# A nanobody against a response regulator receiver domain

The nanobody covered a largely helical surface on a response regulator receiver domain-containing protein from Thalassobaculum, where hydrophobic side chains lay among polar and charged ones. All structures and binding outcomes here were computed predictions, and none was measured in an experiment.

Target sequence: MRRIFIIDDCEDDCEALARTLKAQGVDQIRCFHELPDLAALEMDEHGLVILDLILGNHTDGLKVLEQMSALGLTKTPIFLVSGVMSNLLQVAESYGRARGLTIVGSVEKPVCPSEIARILPLR

Starting nanobody: QVQLVESGGGLVQVGGSLRLSCVVSGSVSGIILMGWYRQAPGKRREMVADIFDDDATLYAGSVKGRFTISRDNAKKTSYLQMNNVKPEDTGVYYCRLFSRNDYWGQGTQVTVSS

Folding the sequences together gives this model.
């Protein structure tokens, strides 16, 4: 059973994404609208983090990547999203990979169902 | 006003070595990475190497083990040491600095001759 953690400060984007995931059979979805305490979460290689790189007015999404690396959460797949500039996505991919993280994809918002289907084996 | 100036490009023989430098002028804070990118004629610009504020590095597969990125924070400079160069390393090399803004240098030509 896959646990999905959505870290995105926009409540509407979280709800839309959660609705899409539920329609695709995912039943364990947690949304966070600010930087969560990652050490308190039960993350493993069977989960997925969907991370918005802009949390508020800052690039706090890179802090999530840094903290995941510091906690040794290198096997949990990470899918990056951003409502702004594609070069931030490229930088974040480099940032995470330089720290050994498992970056499975990235996309500019809005996130469409086909992007999610590519990272989830859906039937 | 932030400016990135590359130097050290030129002609180098196959198997040779070259060291590129990128000096940052002006005031910039919150540097996330400094990097080197390259573009051959008719091709897209590609990442060669990135170095982050904690000294973590990432290299393109085609240069790993041959090129080394480093930096000197006191001199506000990044370096790309290019060893055992190959003809496919020919191109214009651009310095990059990413912070709140994405800064690029004007490029320096590297030509690998047989």
């Amino acid at each position: 059973m896959r646990r999905i953690f959505i870290i995105d400060d926009c409540e509407d984007d979280c709800e839309a994404l959660a609705r899409t995931l539920k329609a695709q059979g995912v039943d364990q979805i947690r949304c966070f609208h600010e930087l969560p305490d990652l050490a308190a979460l039960e993350m493993d290689e069977h989960g997925l983090v969907i991370l918005d790189l802009i949390l508020g007015n800052h690039t706090d999404g890179l802090k999530v990547l840094e903290q995941m690396s510091a906690l040794g959460l290198t096997k949990t797949p990470i899918f990056l999203v951003s409502g702004v500039m594609s070069n931030l996505l490229q930088v974040a991919e480099s940032y995470g990979r330089a720290r050994g993280l498992t970056i499975v994809g990235s996309v500019e918002k809005p996130v469409c169902p086909s992007e999610i289907a590519r990272i989830l084996p859906l039937r | 006003q932030v400016q990135l100036v590359e130097s050290g490009g030129g002609l180098v023989q196959v198997g040779g070595s070259l060291r590129l430098s990128c000096v940052v002028s002006g005031s910039v804070s919150g540097i996330i990475l400094m990097g080197w990118y390259r573009q051959a004629p008719g091709k897209r610009r590609e990442m060669v190497a990135d170095i982050f504020d904690d000294d973590a590095t990432l290299y393109a597969g085609s240069v790993k083990g041959r090129f080394t990125i480093s930096r000197d924070n006191a001199k506000k400079t990044s370096y790309l040491q290019m060893n055992n160069v190959k003809p496919e390393d020919t191109g214009v090399y651009y310095c990059r600095l990413f912070s709140r803004n994405d800064y690029w240098g004007q490029g320096t030509q590297v030509t690998v001759s047989s």

Residues were numbered sequentially along each chain, without an antibody numbering scheme. At the start, the binder's Ile32 and Leu33 in CDR1, Phe52 and Leu58 in CDR2, and Phe98 in CDR3 covered target Leu62, Leu88, Val91, Ser94, Tyr95 and Ala98. Binder Asp54 formed a salt bridge with target Arg99. Hydrogen bonds joined binder Asp50 to target Ser94, binder Tyr37 and Arg96 to target Gln90, and binder Asp102 to target Asn87.

## CDR2 and CDR3 along the target helix

Mutating Leu58 to Asp in CDR2 gave a large predicted gain over the starting design. Leucine had rested against target Ser94 and Ala98. Aspartate hydrogen-bonded to Ser94 and formed a salt bridge with target Arg97, while binder Ala56 settled against Ala98. A carboxylate probably suited the neighbouring hydroxyl and positive charge better than a hydrocarbon did. This mutant became the baseline, the best design so far and the parent of further mutants.

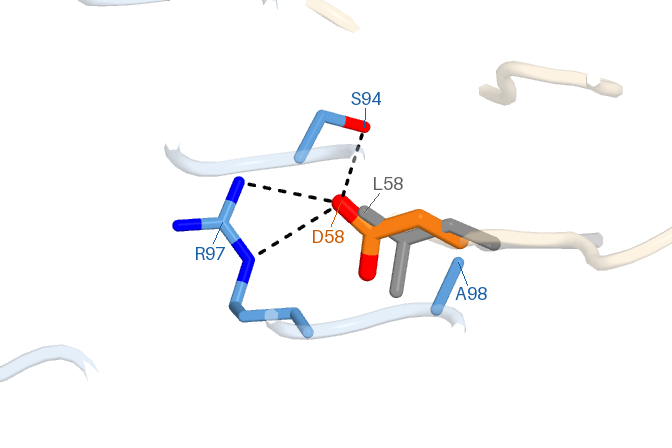
Binder Leu58 to Asp beside target Ser94, Arg97 and Ala98, with the old side chain gray, the new one orange and target residues blue. The close-ups each come from a single predicted structure, whose polar contacts are dashed; the description keeps to bonds found in a majority of the models.

Asn101 to Asp in CDR3 left predicted binding essentially unchanged. Neither side chain made a lasting contact with the target, so the new charge had no evident partner. The baseline kept Asn101.

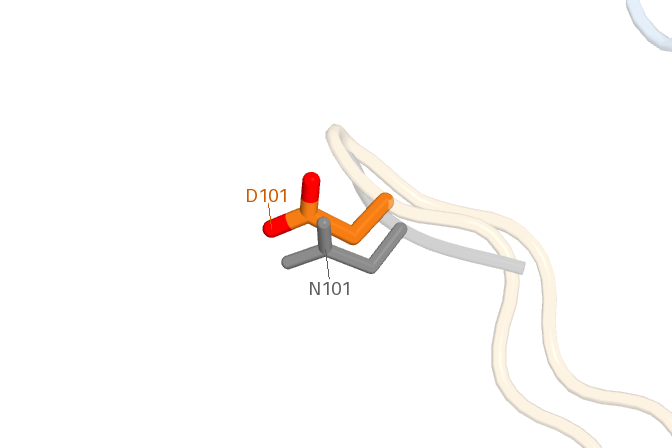
Binder Asn101 to Asp, with no target residue near enough to draw.

Ala56 to Tyr in CDR2 produced a large predicted loss and was set aside. Alanine had touched target Ala98, and tyrosine reached both Ala98 and Arg99. The contacts did not explain the loss, although the ring may have been hard to accommodate in this particular baseline.

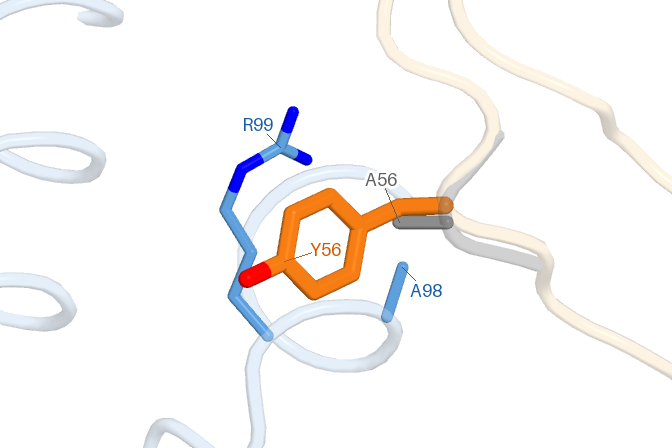
Binder Ala56 to Tyr beside target Ala98 and Arg99.

With Asp54 to Ser in CDR2, predicted binding was sharply reduced. Aspartate had paired with target Arg99, and the mutant could not be placed reliably on the target. A short, neutral serine cannot form that salt bridge, which suggested that the charge pair helped anchor the loop. Asp54 stayed.

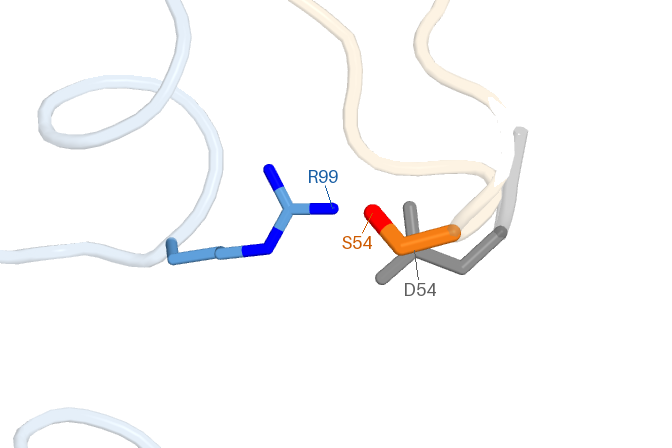
Binder Asp54 to Ser near target Arg99, with the mutant laid onto the baseline's pose.

Thr57 to Ser in CDR2 made no appreciable difference to predicted binding and was not kept. Both residues only grazed target Ala98, so threonine's extra methyl group appeared to contribute little.

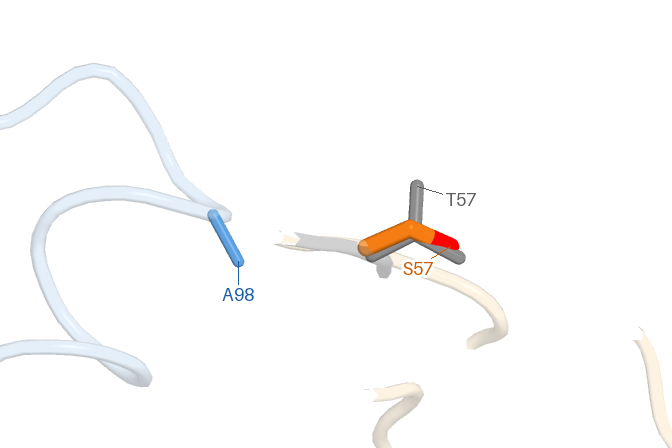
Binder Thr57 to Ser beside target Ala98.

Changing Asp102 to Gly in CDR3 reduced predicted binding. The hydrogen bond to target Asn87 gave way to a glancing contact. Farther off, binder Ile32 lost its packing against target Leu62, as did binder Ala56 against target Ala98. Removing the side chain and loosening the backbone may have shifted the whole nanobody. The baseline retained Asp102.

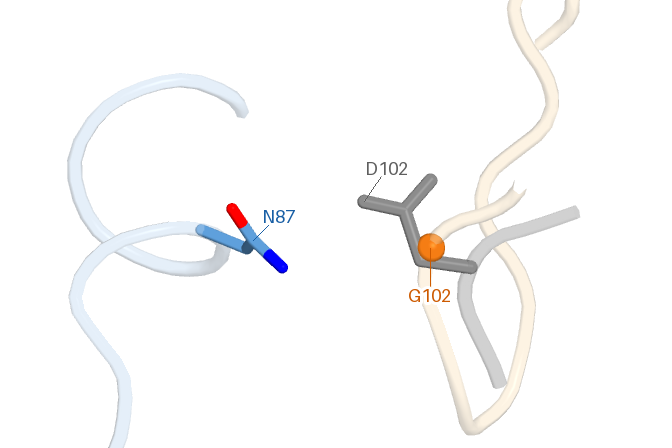
Binder Asp102 to Gly beside target Asn87.

For Asn101 to Ser in CDR3, predicted binding was about level with the baseline, which stayed as it was. Like asparagine and aspartate, serine found no consistent partner on the target.

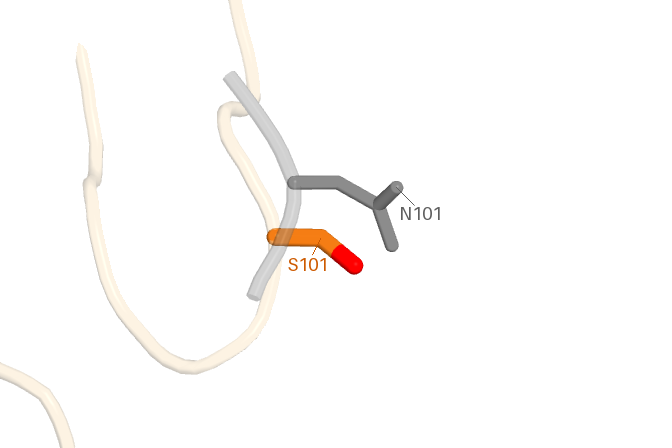
Binder Asn101 to Ser, with no target residue within drawing distance.

One mutant combined Asp50 to Glu, Ala56 to Gly and Asp58 to Ser in CDR2 with Phe98 to Tyr in CDR3, and showed a large predicted loss. No dependable bound arrangement emerged. In the baseline, the CDR2 residues had engaged target Ser94, Arg97 and Ala98, while binder Phe98 covered target Leu88 and Val91. Losing the charge next to Arg97 or bringing a hydroxyl to a hydrophobic patch could have hurt, but the effects could not be separated. None of the mutations was kept.

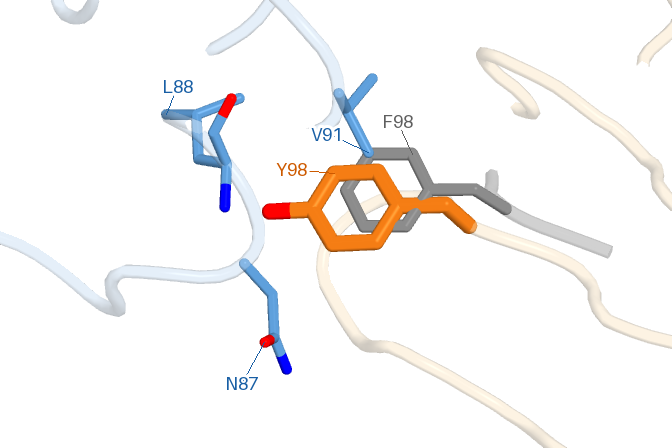
Binder Phe98 to Tyr beside target Asn87, Leu88 and Val91.

Asp58 to Asn in CDR2 led to a predicted loss. Asparagine preserved the hydrogen bond to target Ser94 and touched target Ala98, but gave up the salt bridge with Arg97. Because the two side chains are nearly the same shape, the comparison pointed to charge as aspartate's advantage in this baseline. Asp58 remained.

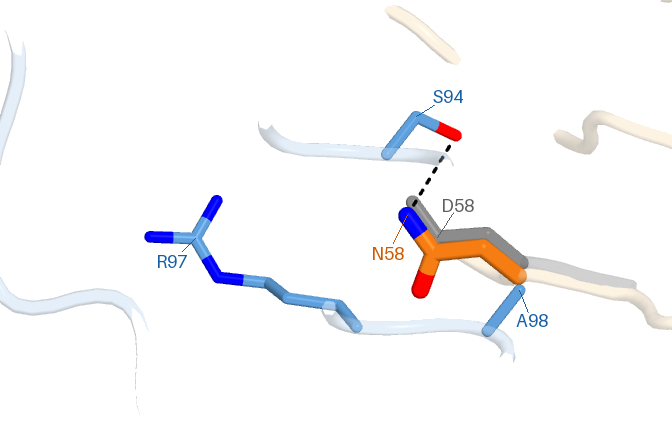
Binder Asp58 to Asn beside target Ser94, Arg97 and Ala98.

## The hydrophobic patch and its polar rim

Asp53 to Trp in CDR2 improved predicted binding. Aspartate had only brushed target Arg99, whereas tryptophan lay against target Leu62 and Tyr95. Its neighbour, binder Asp54, gained packing and a hydrogen bond with Tyr95, though it also came near the like charge of target Glu66. Burying hydrophobic surface under the broad indole ring, together with the new bond, probably outweighed that repulsion. Trp53 joined Asp58 in the baseline.

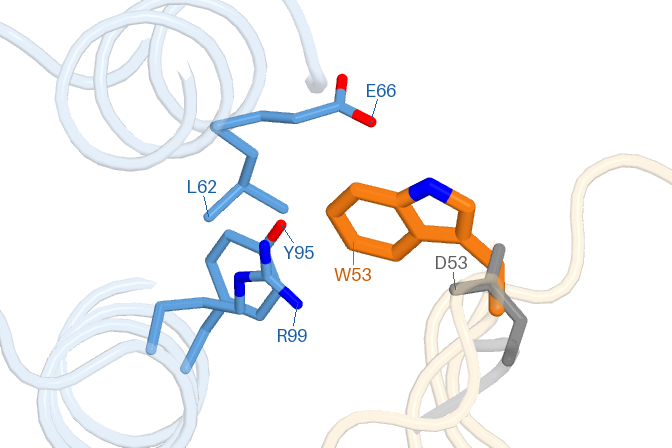
Binder Asp53 to Trp among target Leu62, Glu66, Tyr95 and Arg99.

Phe98 to Val in CDR3 brought a predicted loss. Phenylalanine had spanned target Leu88 and Val91, but the smaller valine reached only Val91. A new contact between binder Arg100 and target His58 apparently did not make up for leaving Leu88 uncovered. The baseline was left as it was.

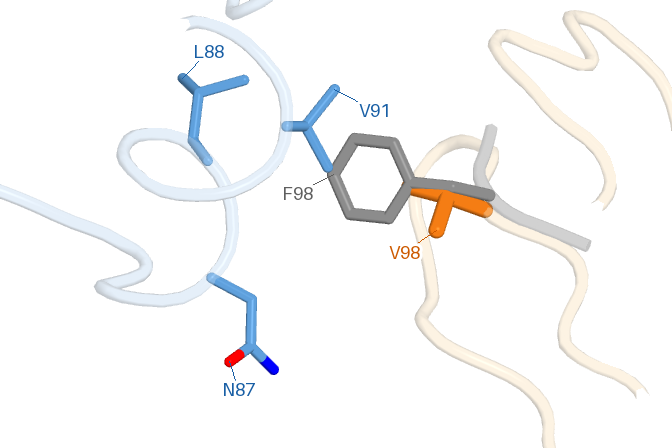
Binder Phe98 to Val beside target Asn87, Leu88 and Val91.

After Arg96 to Lys in CDR3, predicted binding was reduced. Arginine had hydrogen-bonded to target Gln90. Lysine made no persistent contact, and the bond from binder framework residue Tyr37 to Gln90 disappeared too. Since the charge was conserved, arginine's reach and hydrogen-bonding geometry were the likely difference. Arg96 was retained.

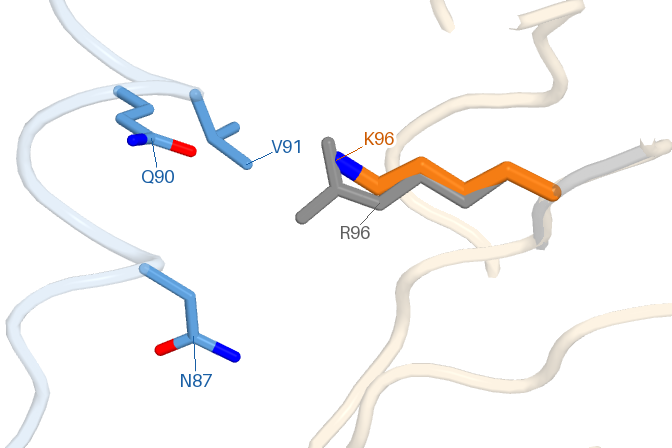
Binder Arg96 to Lys beside target Asn87, Gln90 and Val91.

Asp54 to Ser, repeated on the baseline containing Trp53, caused a large predicted loss and was discarded. Here aspartate had engaged target Tyr95 as well as Arg99, and the serine mutant again lacked a trustworthy placement. Any relief from repulsion by target Glu66 seemed minor beside those interactions.

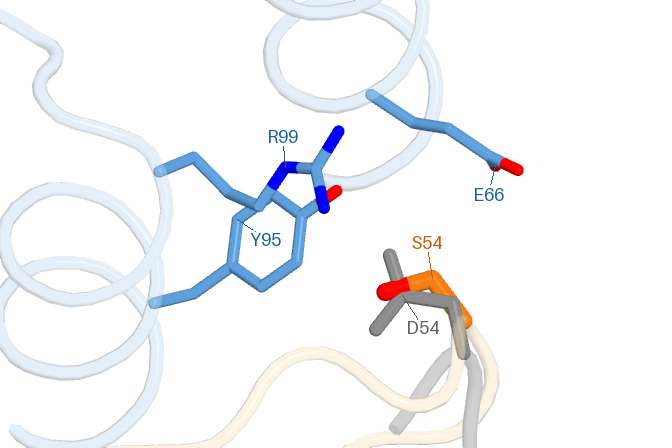
Binder Asp54 to Ser near target Glu66, Tyr95 and Arg99.

## The three loops across the helical face

Gly30 to Ser and Ile32 to Phe in CDR1, Ala56 to Tyr in CDR2 and Phe98 to Val in CDR3 together yielded a predicted gain, and all entered the baseline. Binder position 30 still had no stable contact. Phe32 kept isoleucine's contacts with target Thr59 and Leu62 and added Leu88. Tyr56 lay against target Ala98 and Arg99, as alanine by then had, and added a hydrogen bond to the Ala98 backbone. Binder Val98 touched target Asn87 and Val91, giving up Leu88.

Nearby, binder Phe52 and Trp53 both reached target Val91, and Trp53 hydrogen-bonded to target Glu66. Phe52 left target Ala98, and the bonds from binder Tyr37 to target Gln90 and binder Asp50 to target Ser94 were lost. Tyr56 and Val98 had each been unfavorable alone in earlier baselines. Phe32 may have compensated for valine by covering Leu88, and a small shift may have made room for tyrosine, but no single mutation could be credited.

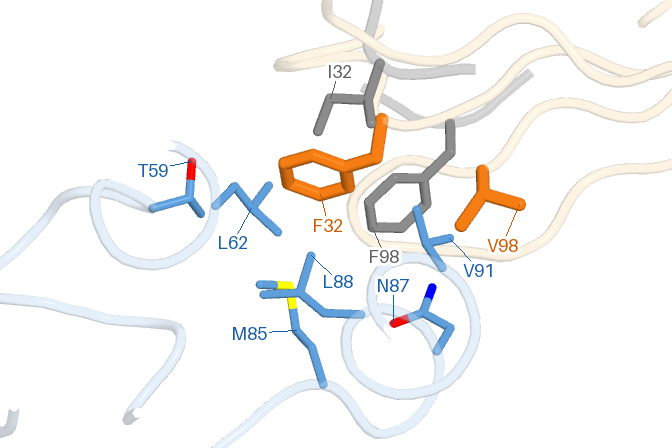
Binder Ile32 to Phe and Phe98 to Val among target Thr59, Leu62, Met85, Asn87, Leu88 and Val91.

Combining Trp53 to Met in CDR2 with Ser99 to Met, Arg100 to Ser and Asp102 to Tyr in CDR3 greatly reduced predicted binding. The mutant's position on the target was uncertain. Trp53 had contacted target Leu62, Glu66, Val91 and Tyr95, while binder Ser99 and Arg100 had made backbone hydrogen bonds to target Asn87, which Asp102 by then only skimmed. Losing the indole or reshaping CDR3 could each have been responsible. The whole set was dropped.

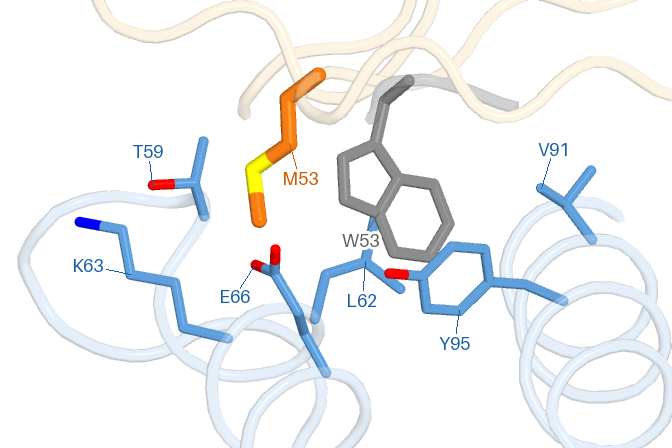
Binder Trp53 to Met among target Thr59, Leu62, Lys63, Glu66, Val91 and Tyr95.

Phe52 to Ile in CDR2 resulted in a large predicted loss. The ring had lain across target Val91, Ser94 and Tyr95, and no convincing complex was obtained without it. Isoleucine is also hydrophobic, so the site seemed to need the reach and flat face of phenylalanine. Phe52 stayed.

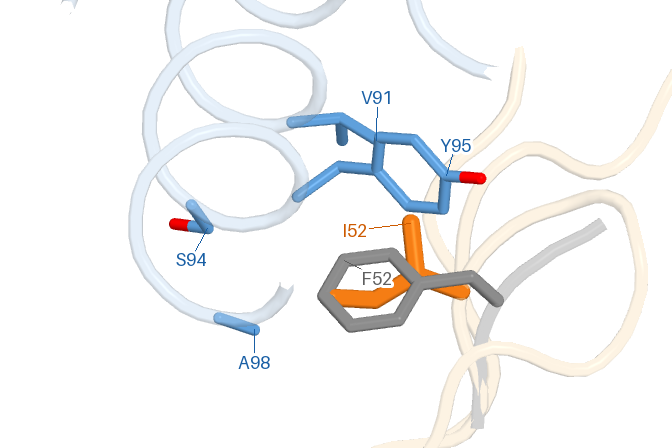
Binder Phe52 to Ile, laid onto the baseline's pose, beside target Val91, Ser94, Tyr95 and Ala98.

With Tyr56 to His in CDR2, predicted binding was much reduced. Histidine touched and hydrogen-bonded to target Arg99, but lost tyrosine's packing and backbone bond with target Ala98. Binder Phe52 also moved from target Val91 to Ala98. The shorter ring probably could not support the arrangement that this baseline had adopted, and Tyr56 was kept.

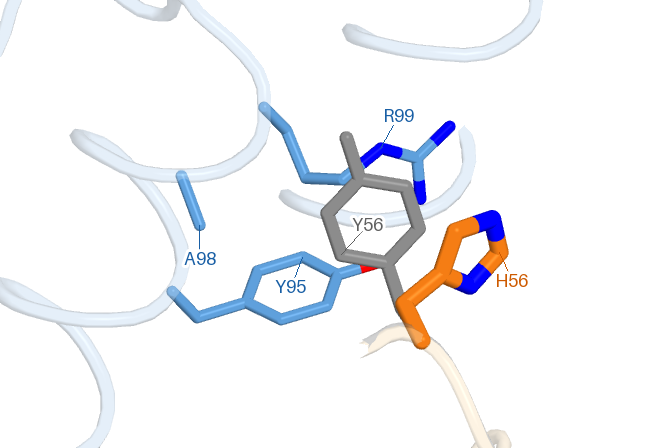
Binder Tyr56 to His beside target Tyr95, Ala98 and Arg99.

A mutant carrying Phe32 to Leu in CDR1 and Trp53 to Gly, Asp54 to Glu and Tyr56 to Glu in CDR2 showed a large predicted loss and was not carried forward. It had no well-defined binding orientation. The replaced rings had covered target residues including Leu62, Leu88, Tyr95 and Ala98, and Asp54 had paired with target Arg99. Stripping away so much aromatic surface was a plausible cause, although no mutation was isolated.

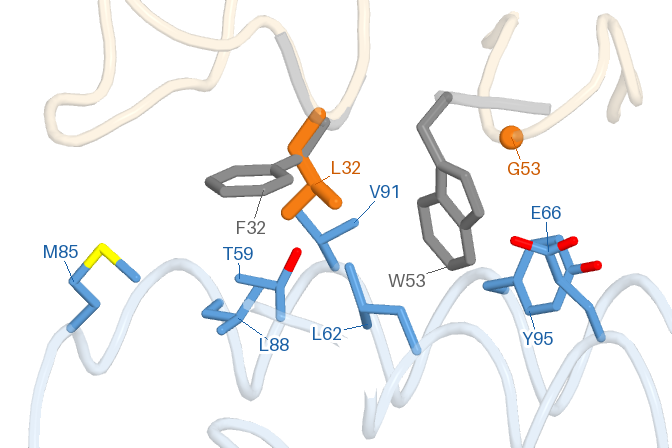
Binder Phe32 to Leu and Trp53 to Gly, laid onto the baseline's pose, among target Thr59, Leu62, Glu66, Met85, Leu88, Val91 and Tyr95.

## The whole interface

The best design carried Gly30 to Ser, Ile32 to Phe, Asp53 to Trp, Ala56 to Tyr, Leu58 to Asp and Phe98 to Val. Its predicted binding was greatly improved over the start, and its interface was modelled with confidence.

Final nanobody: QVQLVESGGGLVQVGGSLRLSCVVSGSVSSIFLMGWYRQAPGKRREMVADIFWDDYTDYAGSVKGRFTISRDNAKKTSYLQMNNVKPEDTGVYYCRLVSRNDYWGQGTQVTVSS

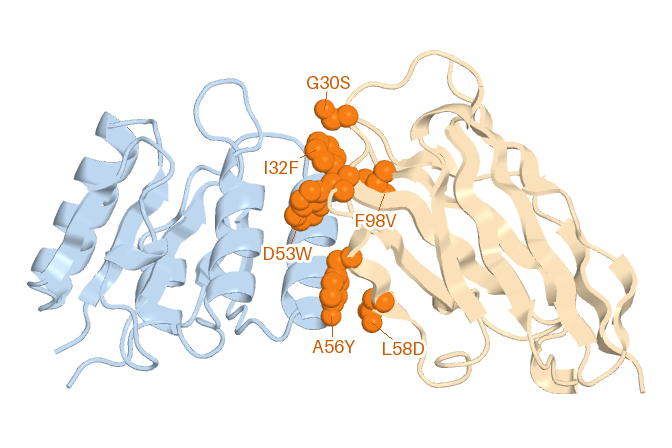
The final complex, with the target pale blue, the binder pale orange and side chains that differ from the start shown as orange spheres.

The predictions favored broad aromatic side chains over the target's Leu62, Leu88, Val91 and Tyr95. Binder Phe32, Phe52 and Trp53 supplied them, with Leu33 and Val98 adding aliphatic packing against Val91. Valine at binder position 98 and tyrosine at 56 were favorable only as part of a combination, after which histidine could not stand in for the tyrosine.

At the rim, the predictions favored binder Asp54 facing target Arg99 and Tyr95. They also preferred aspartate at binder positions 58 and 102 and arginine at 96 where these were tested, although their polar contacts did not persist in the final model. There, Asp58 rested against target Ala98, and binder Ser99 and Arg100 held target Asn87 through backbone hydrogen bonds. Binder positions 57 and 101 tolerated the small polar swaps tried. The changes to avoid, by these predictions, were removing the carboxylate at binder position 54, trading the ring at 52 for a branched side chain, and shrinking the aromatic cover of the hydrophobic patch without replacing it.